The target is an Rpn family recombination-promoting nuclease/putative transposase from Bacillota, possibly a single domain of it.

Target sequence: MKIQNPHDKFFKETFGNVEVTKDFLNNYLPQNIMNVIDMNTLEPQKDSFINEELQEGFSDMLFKVNINKKEGYIYFVFEHKSYTSIDIAFQLLKYMIEIWESKIKKEKTDKLPMIIPLVIYHGKGS

Starting nanobody, numbered sequentially along the chain: QVQLQESGGGLVQAGGSLRLSCAASGSTSKIFATDWDRQAPGKQRELVATIFSNGVTKYADSVKGRFTISRDNAKNTVYLQMNSLKPEDTAVYYCNAKVFDRGLNLYEYWGQGTQVTVSS

Predicted complex (target, then binder):
Amino acid sequence: MKIQNPHDKFFKETFGNVEVTKDFLNNYLPQNIMNVIDMNTLEPQKDSFINEELQEGFSDMLFKVNINKKEGYIYFVFEHKSYTSIDIAFQLLKYMIEIWESKIKKEKTDKLPMIIPLVIYHGKGS
Amino acid sequence: QVQLQESGGGLVQAGGSLRLSCAASGSTSKIFATDWDRQAPGKQRELVATIFSNGVTKYADSVKGRFTISRDNAKNTVYLQMNSLKPEDTAVYYCNAKVFDRGLNLYEYWGQGTQVTVSS
């Protein structure tokens, strides 16, 4: 059974295009967050932190971007099915820790880059 | 909050052309993306083409070079120009609008579909 998840395919094809992602961020993020992001530095990363067991309900995409003139990240998570807010908060914390561990190990630094998590919801009746 | 109406379907011989229209009404300024999907009898619905609010377009491999998606913002209408039609293109074609609210909830709105039949 090799069925592609249509929600994951939509998410990856949409936000994998940097110009679509820039347009989305410019239109949907609060201005106080946008003021600290250098959109000209936005760069998609190939890292994915959602394992096969969670792929039924989630997709993710990581972007490197300068935040306050320092290296930071925007981490997109697409929740395909409604989950409790407790579940999503735990999953986000887990993924943020994995991103930080990866950067500490790869760059041998004790500095934690800023990560801005964004959650997109699908299937909500509101 | 967004209503979509497809039109332009019909019967056409292989090699021919059709132009489908998706007229949008309601809160159309918030549309982030408009898709054309199709569903042939006995098959799953498949994405054919997308146009995003910033004008970027994407196409399924099966239609690249033959189909063109475009938008007329003055008419709130998205078009699918279908050239070099093949019997395999026979399907009901649906338009779909994707809208994000301020809380980043994604809503999808669908039209009722228009039949395209390509005879050999």

All structures and outcomes described here are model predictions, and none has been measured experimentally.

The first round makes two edits in the binder's CDR3, G to D at position 103 and L to M at position 106. Predicted affinity is essentially unchanged, so the starting sequence remains the working design. Position 103 only grazes target Y121 either way. Methionine, like leucine, lies against target F10 and F78 and keeps the backbone hydrogen bonding with Y121, now extended to G123. One greasy side chain appears to substitute for another.

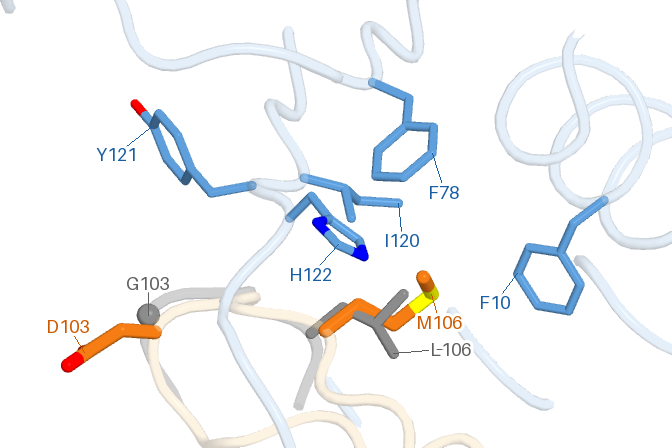
G to D at position 103 and L to M at position 106 near target F10, F78 and Y121, with old side chains gray, new ones orange and target residues blue. In every panel, a dashed line is a polar contact in that particular model; the text follows the consensus of the predictions, so the two can differ.

Next come F to L at position 100 and L to I at position 104. The result is a large predicted loss, and both are discarded. Binder F100 had nestled among target F24, Y28 and I120, while L104 met Y28 and paired its backbone with Y121. The variant cannot be placed reliably on the target, so neither edit can be singled out.

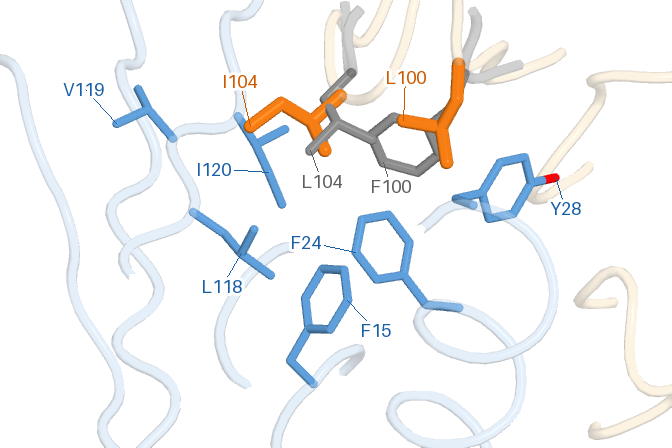
F to L at position 100 and L to I at position 104, with target F24, Y28 and I120.

Changing F to Y at position 100 and E to I at position 108 is predicted to destabilize the complex severely, and the working design stands. Tyrosine brings a hydroxyl to a largely nonpolar site, and isoleucine cannot reproduce the hydrogen bond from binder E108 to target H122. Either might be costly, but there is no dependable modelled arrangement to check.

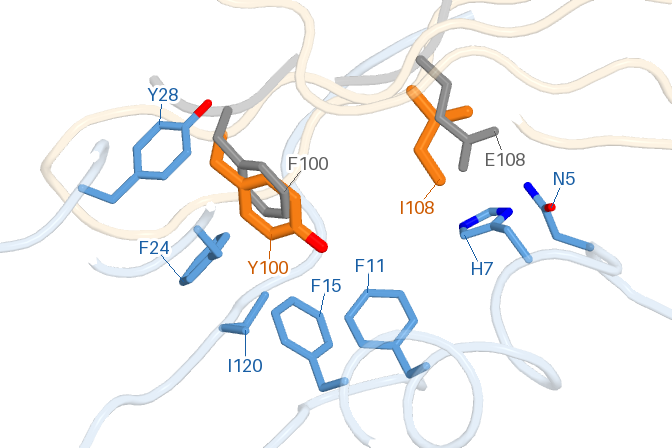
F to Y at position 100 and E to I at position 108, with target H7, F24, Y28 and I120.

With Y to E at position 107, predicted affinity holds level, and the edit is not kept. The tyrosine merely brushed target K124, whereas glutamate forms a salt bridge with target K81 and the binder shifts its position. A new charge pair need not pay, perhaps because both partners must give up water to form it.

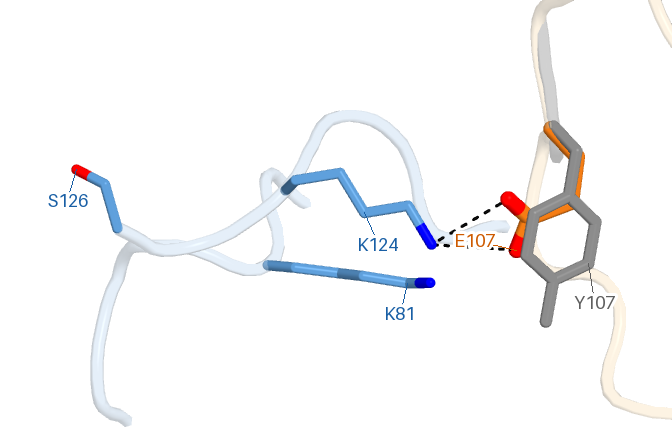
Y to E at position 107, with target K81, K124 and S126.

The edit L to G at position 106 is expected to give a far weaker binder and is dropped. Glycine removes the side chain that covered target F10 and F78, and no convincing docking remains. Its flexibility may also loosen the backbone pairing with target Y121. Since methionine was tolerated, the position seems to need hydrophobic bulk.

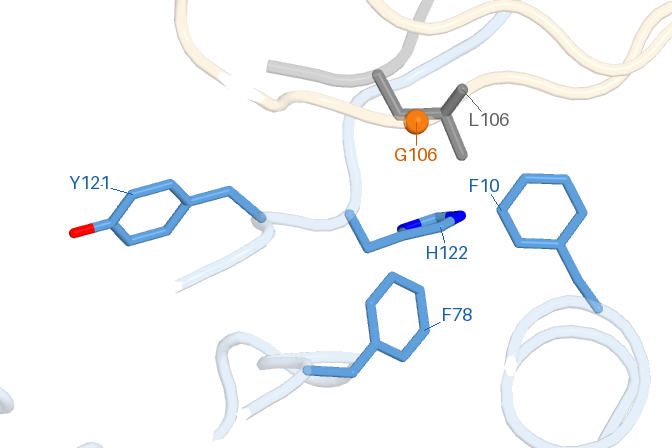
L to G at position 106, with target F10, F78 and Y121.

In CDR2, S to R at position 53 is predicted to stabilize the complex, and this variant becomes the working design. Serine offered a hydrogen bond to D23 on a target helix. Arginine lies along that residue and forms a salt bridge with it, its length and positive charge plausibly suiting the acidic site. Elsewhere, binder K58 trades a hydrogen bond to the backbone of target E13 for a salt bridge with its side chain.

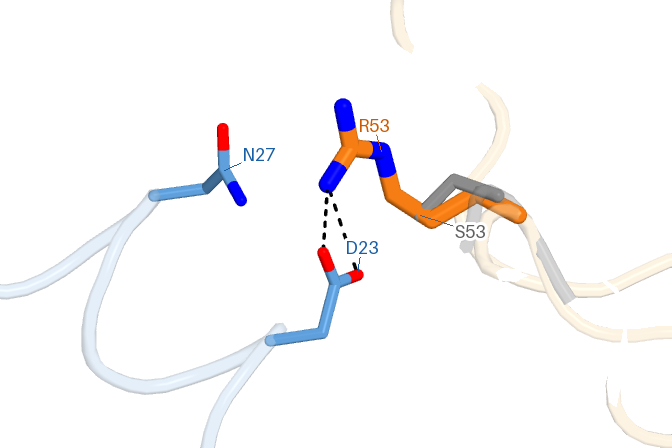
S to R at position 53, with target D23 and N27.

A round in CDR1, F to M at position 32, brings a steep predicted loss and is set aside. The ring spanned target T14, V20, F24 and Y28, but methionine reaches only V20 and F24. The bridge from binder K58 to target E13 also disappears. A broad, flat side chain probably covers this helical surface better than a slender one.

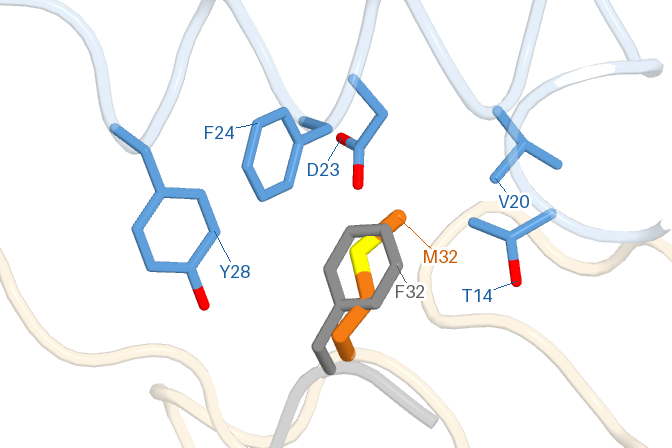
F to M at position 32, with target T14, V20, F24 and Y28.

The next round combines F to W at position 52 with G to S at position 103. The variant is predicted to bind more tightly, and both edits enter the working design. Tryptophan keeps the phenylalanine's contacts with target T14 and V20, reaches E13, and adds a hydrogen bond to T14, which its ring NH makes possible. Binder S103 only skims target V119. The contacts point toward tryptophan, although the paired edits leave the credit unproven.

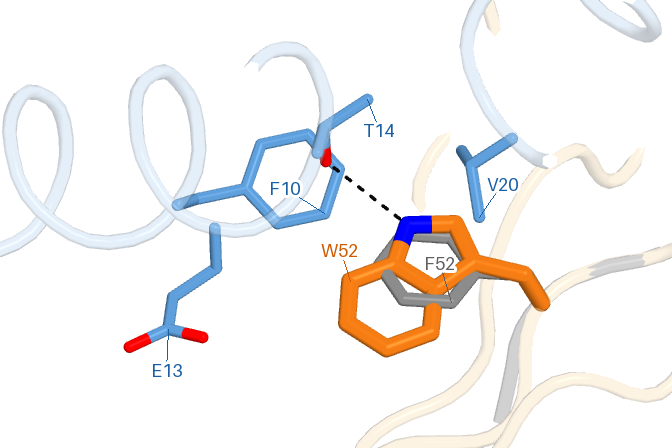
F to W at position 52, with target E13, T14 and V20.

After W to L at position 52, predicted affinity decreases sharply, so tryptophan stays. Leucine holds on to target V20 alone, giving up E13 and T14, and neighboring binder N54 loses its hydrogen bond to the backbone of target E19. The large ring may help seat the whole of CDR2.

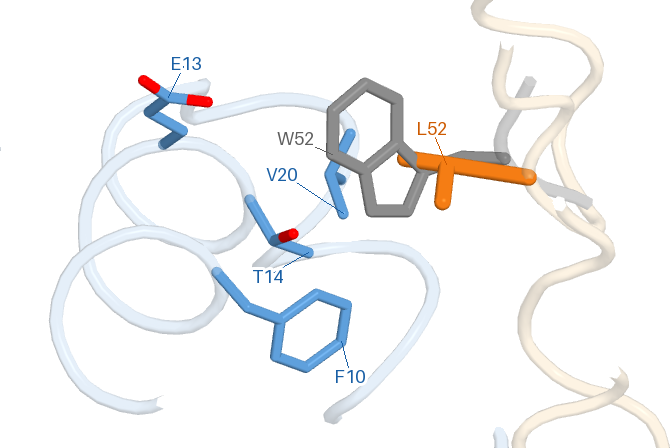
W to L at position 52, with target E13, T14 and V20.

Pairing W to M at position 52 with K to F at position 98 is predicted to destabilize the complex greatly, and neither is retained. Methionine touches target T14 and V20 but lacks the hydrogen bond and the reach to E13. In CDR3, phenylalanine meets target F10, as lysine did. Losing tryptophan is a plausible cause, but this round cannot judge position 98 separately.

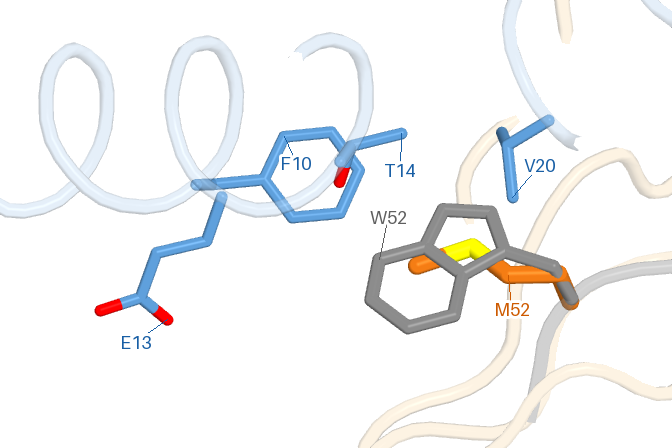
W to M at position 52, with target E13, T14 and V20.

For F to M at position 100, there is neither a predicted gain nor a loss, and the working design keeps phenylalanine. Methionine contacts the same target F24, Y28 and I120. An aromatic ring thus seems dispensable here if a flexible hydrophobic chain fills the space, so the earlier loss involving leucine cannot simply be put down to the missing ring.

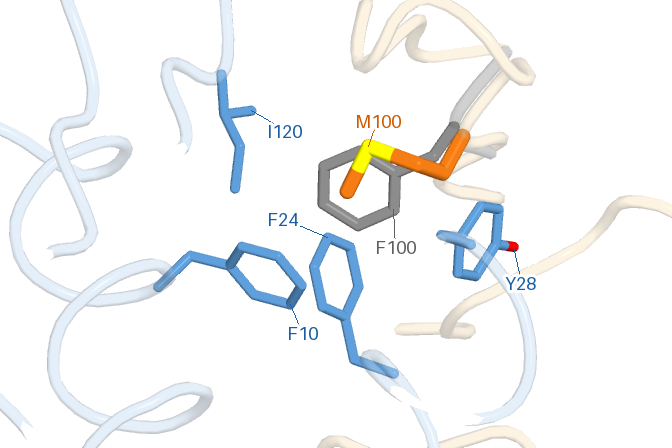
F to M at position 100, with target F24, Y28 and I120.

With K to W at position 98, predicted affinity increases, and the edit joins the working design. Lysine touched only target F10, while tryptophan spreads across P6, H7 and F10. Proline and aromatic rings are good partners for its broad face, which likely buries more surface. Binder F100 also gains target F10 and F15, and binder L106 gains a backbone hydrogen bond to H7.

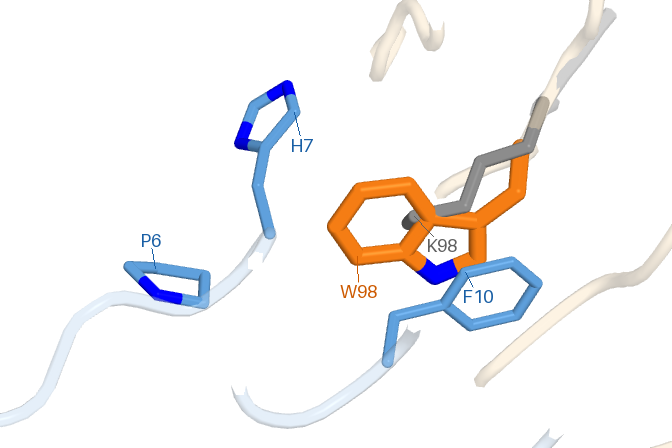
K to W at position 98, with target P6, H7 and F10.

A variant carrying R to K at position 53 and D to E at position 101 is predicted to bind more weakly and is not adopted. Arginine had a salt bridge to target D23 and a hydrogen bond to N27, whereas lysine scarcely reaches either. Position 101 loses its faint contact with target Y28. Arginine's forked tip may matter beyond its charge, though the second edit could contribute.

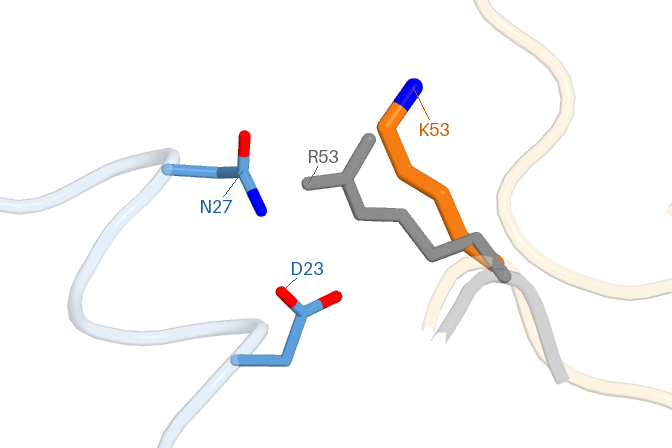
R to K at position 53, with target D23 and N27.

Changing S to A at position 103 leaves predicted affinity where it was, and serine remains. Both residues make only glancing contact with target Y121. The hydroxyl appears to add little, which supports tryptophan as the likelier source of the earlier paired gain.

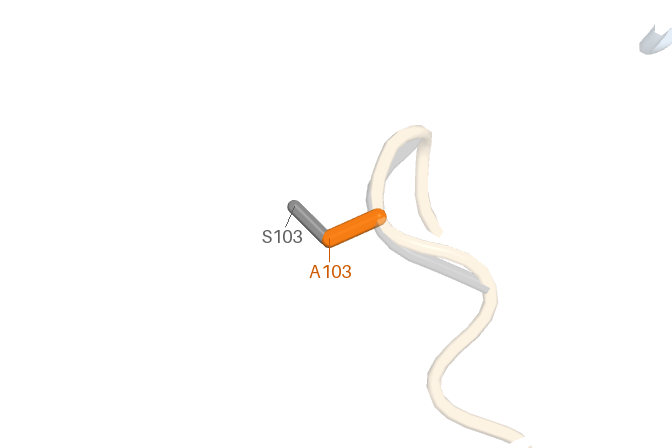
S to A at position 103, with no target residue close enough to be drawn.

The edit W to L at position 52 returns, now with binder W98 present. It is again expected to be a much weaker binder and is discarded. Leucine touches target T14 and V20 this time, but the T14 hydrogen bond and E13 contact vanish, as do the links from binder N54 to target E19 and binder K58 to target E13. The improved CDR3 apparently cannot compensate.

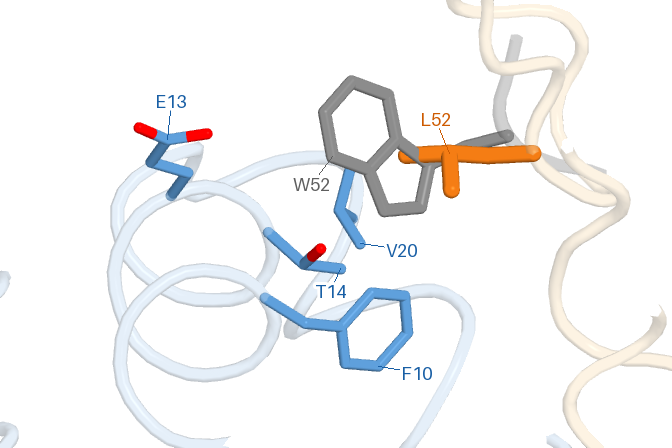
W to L at position 52, with target F10, E13, T14 and V20.

Two reversions follow, R to S at position 53 and W to K at position 98. Together they are a predicted loss, so the working design is unchanged. Serine keeps just a hydrogen bond to target D23, and lysine retreats to target F10, leaving P6 and H7. This agrees with the separate gains from arginine and tryptophan.

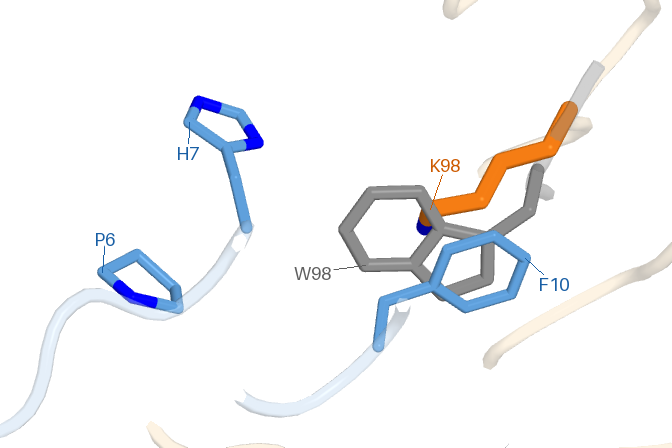
W to K at position 98, with target P6, H7 and F10.

The edit Y to M at position 107 makes no appreciable difference to predicted affinity and is not carried forward. Tyrosine rests against target G123 and K124, methionine against G123 and G125. This target loop seems undemanding, consistent with the earlier tolerance of glutamate.

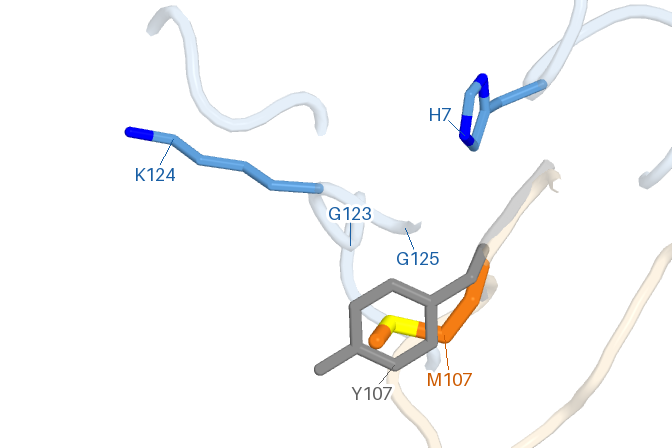
Y to M at position 107, with target G123, K124 and G125.

With E to D at position 108, the complex is predicted to be about as stable as before, and glutamate stays. Binder E108 had a backbone hydrogen bond with target S126, while the shorter aspartate leans against target H7. Neither arrangement appears decisive.

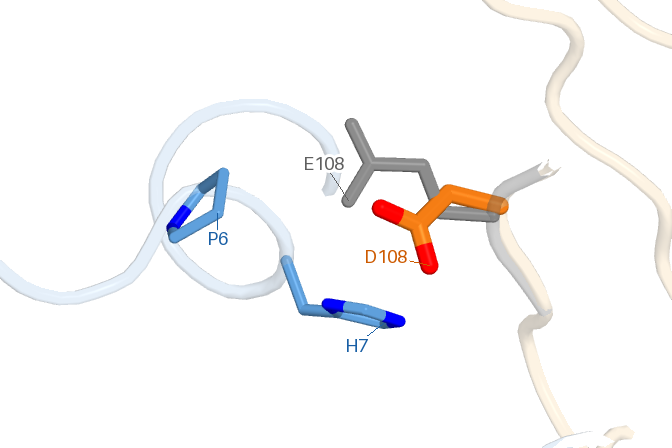
E to D at position 108, with target P6 and H7.

The best design overall carries F to W at position 52, S to R at position 53, K to W at position 98 and G to S at position 103. It has a confidently modelled interface and is predicted to bind far more tightly than the starting nanobody.

Its sequence: QVQLQESGGGLVQAGGSLRLSCAASGSTSKIFATDWDRQAPGKQRELVATIWRNGVTKYADSVKGRFTISRDNAKNTVYLQMNSLKPEDTAVYYCNAWVFDRSLNLYEYWGQGTQVTVSS

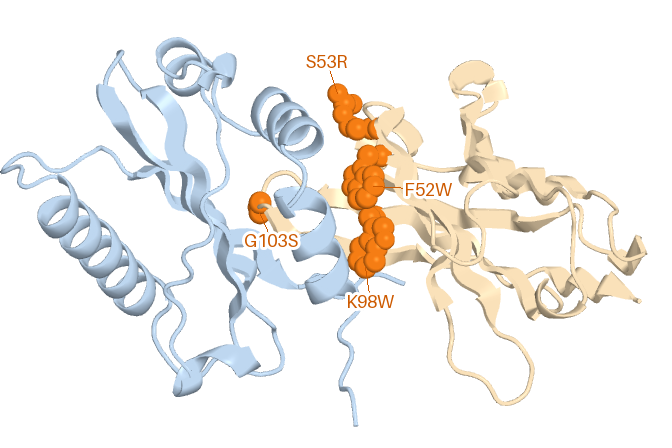
The whole final complex, with the target pale blue, the binder pale orange and the side chains that differ from the start as orange spheres.

For this target, the predictions favor broad rings over the helical surface: binder F32 against target V20, F24 and Y28, binder W52 against E13, T14 and V20, and binder W98 against P6, H7 and F10. They favor arginine at binder position 53, facing target D23 and N27, with binder N54 and K58 supplying further polar links to target E19 and E13.

In CDR3, positions 100 and 106 suit substantial hydrophobic side chains, with methionine tolerated at either, while the backbone at 104 and 106 pairs with target Y121. Binder positions 103 and 107 accept varied residues, and 108 accepts either acid. The predictions argue against leucine at 52, methionine at 32 and glycine at 106. Methionine at 52, lysine at 53, and leucine or tyrosine at 100 also merit caution, though each fared poorly only alongside another edit.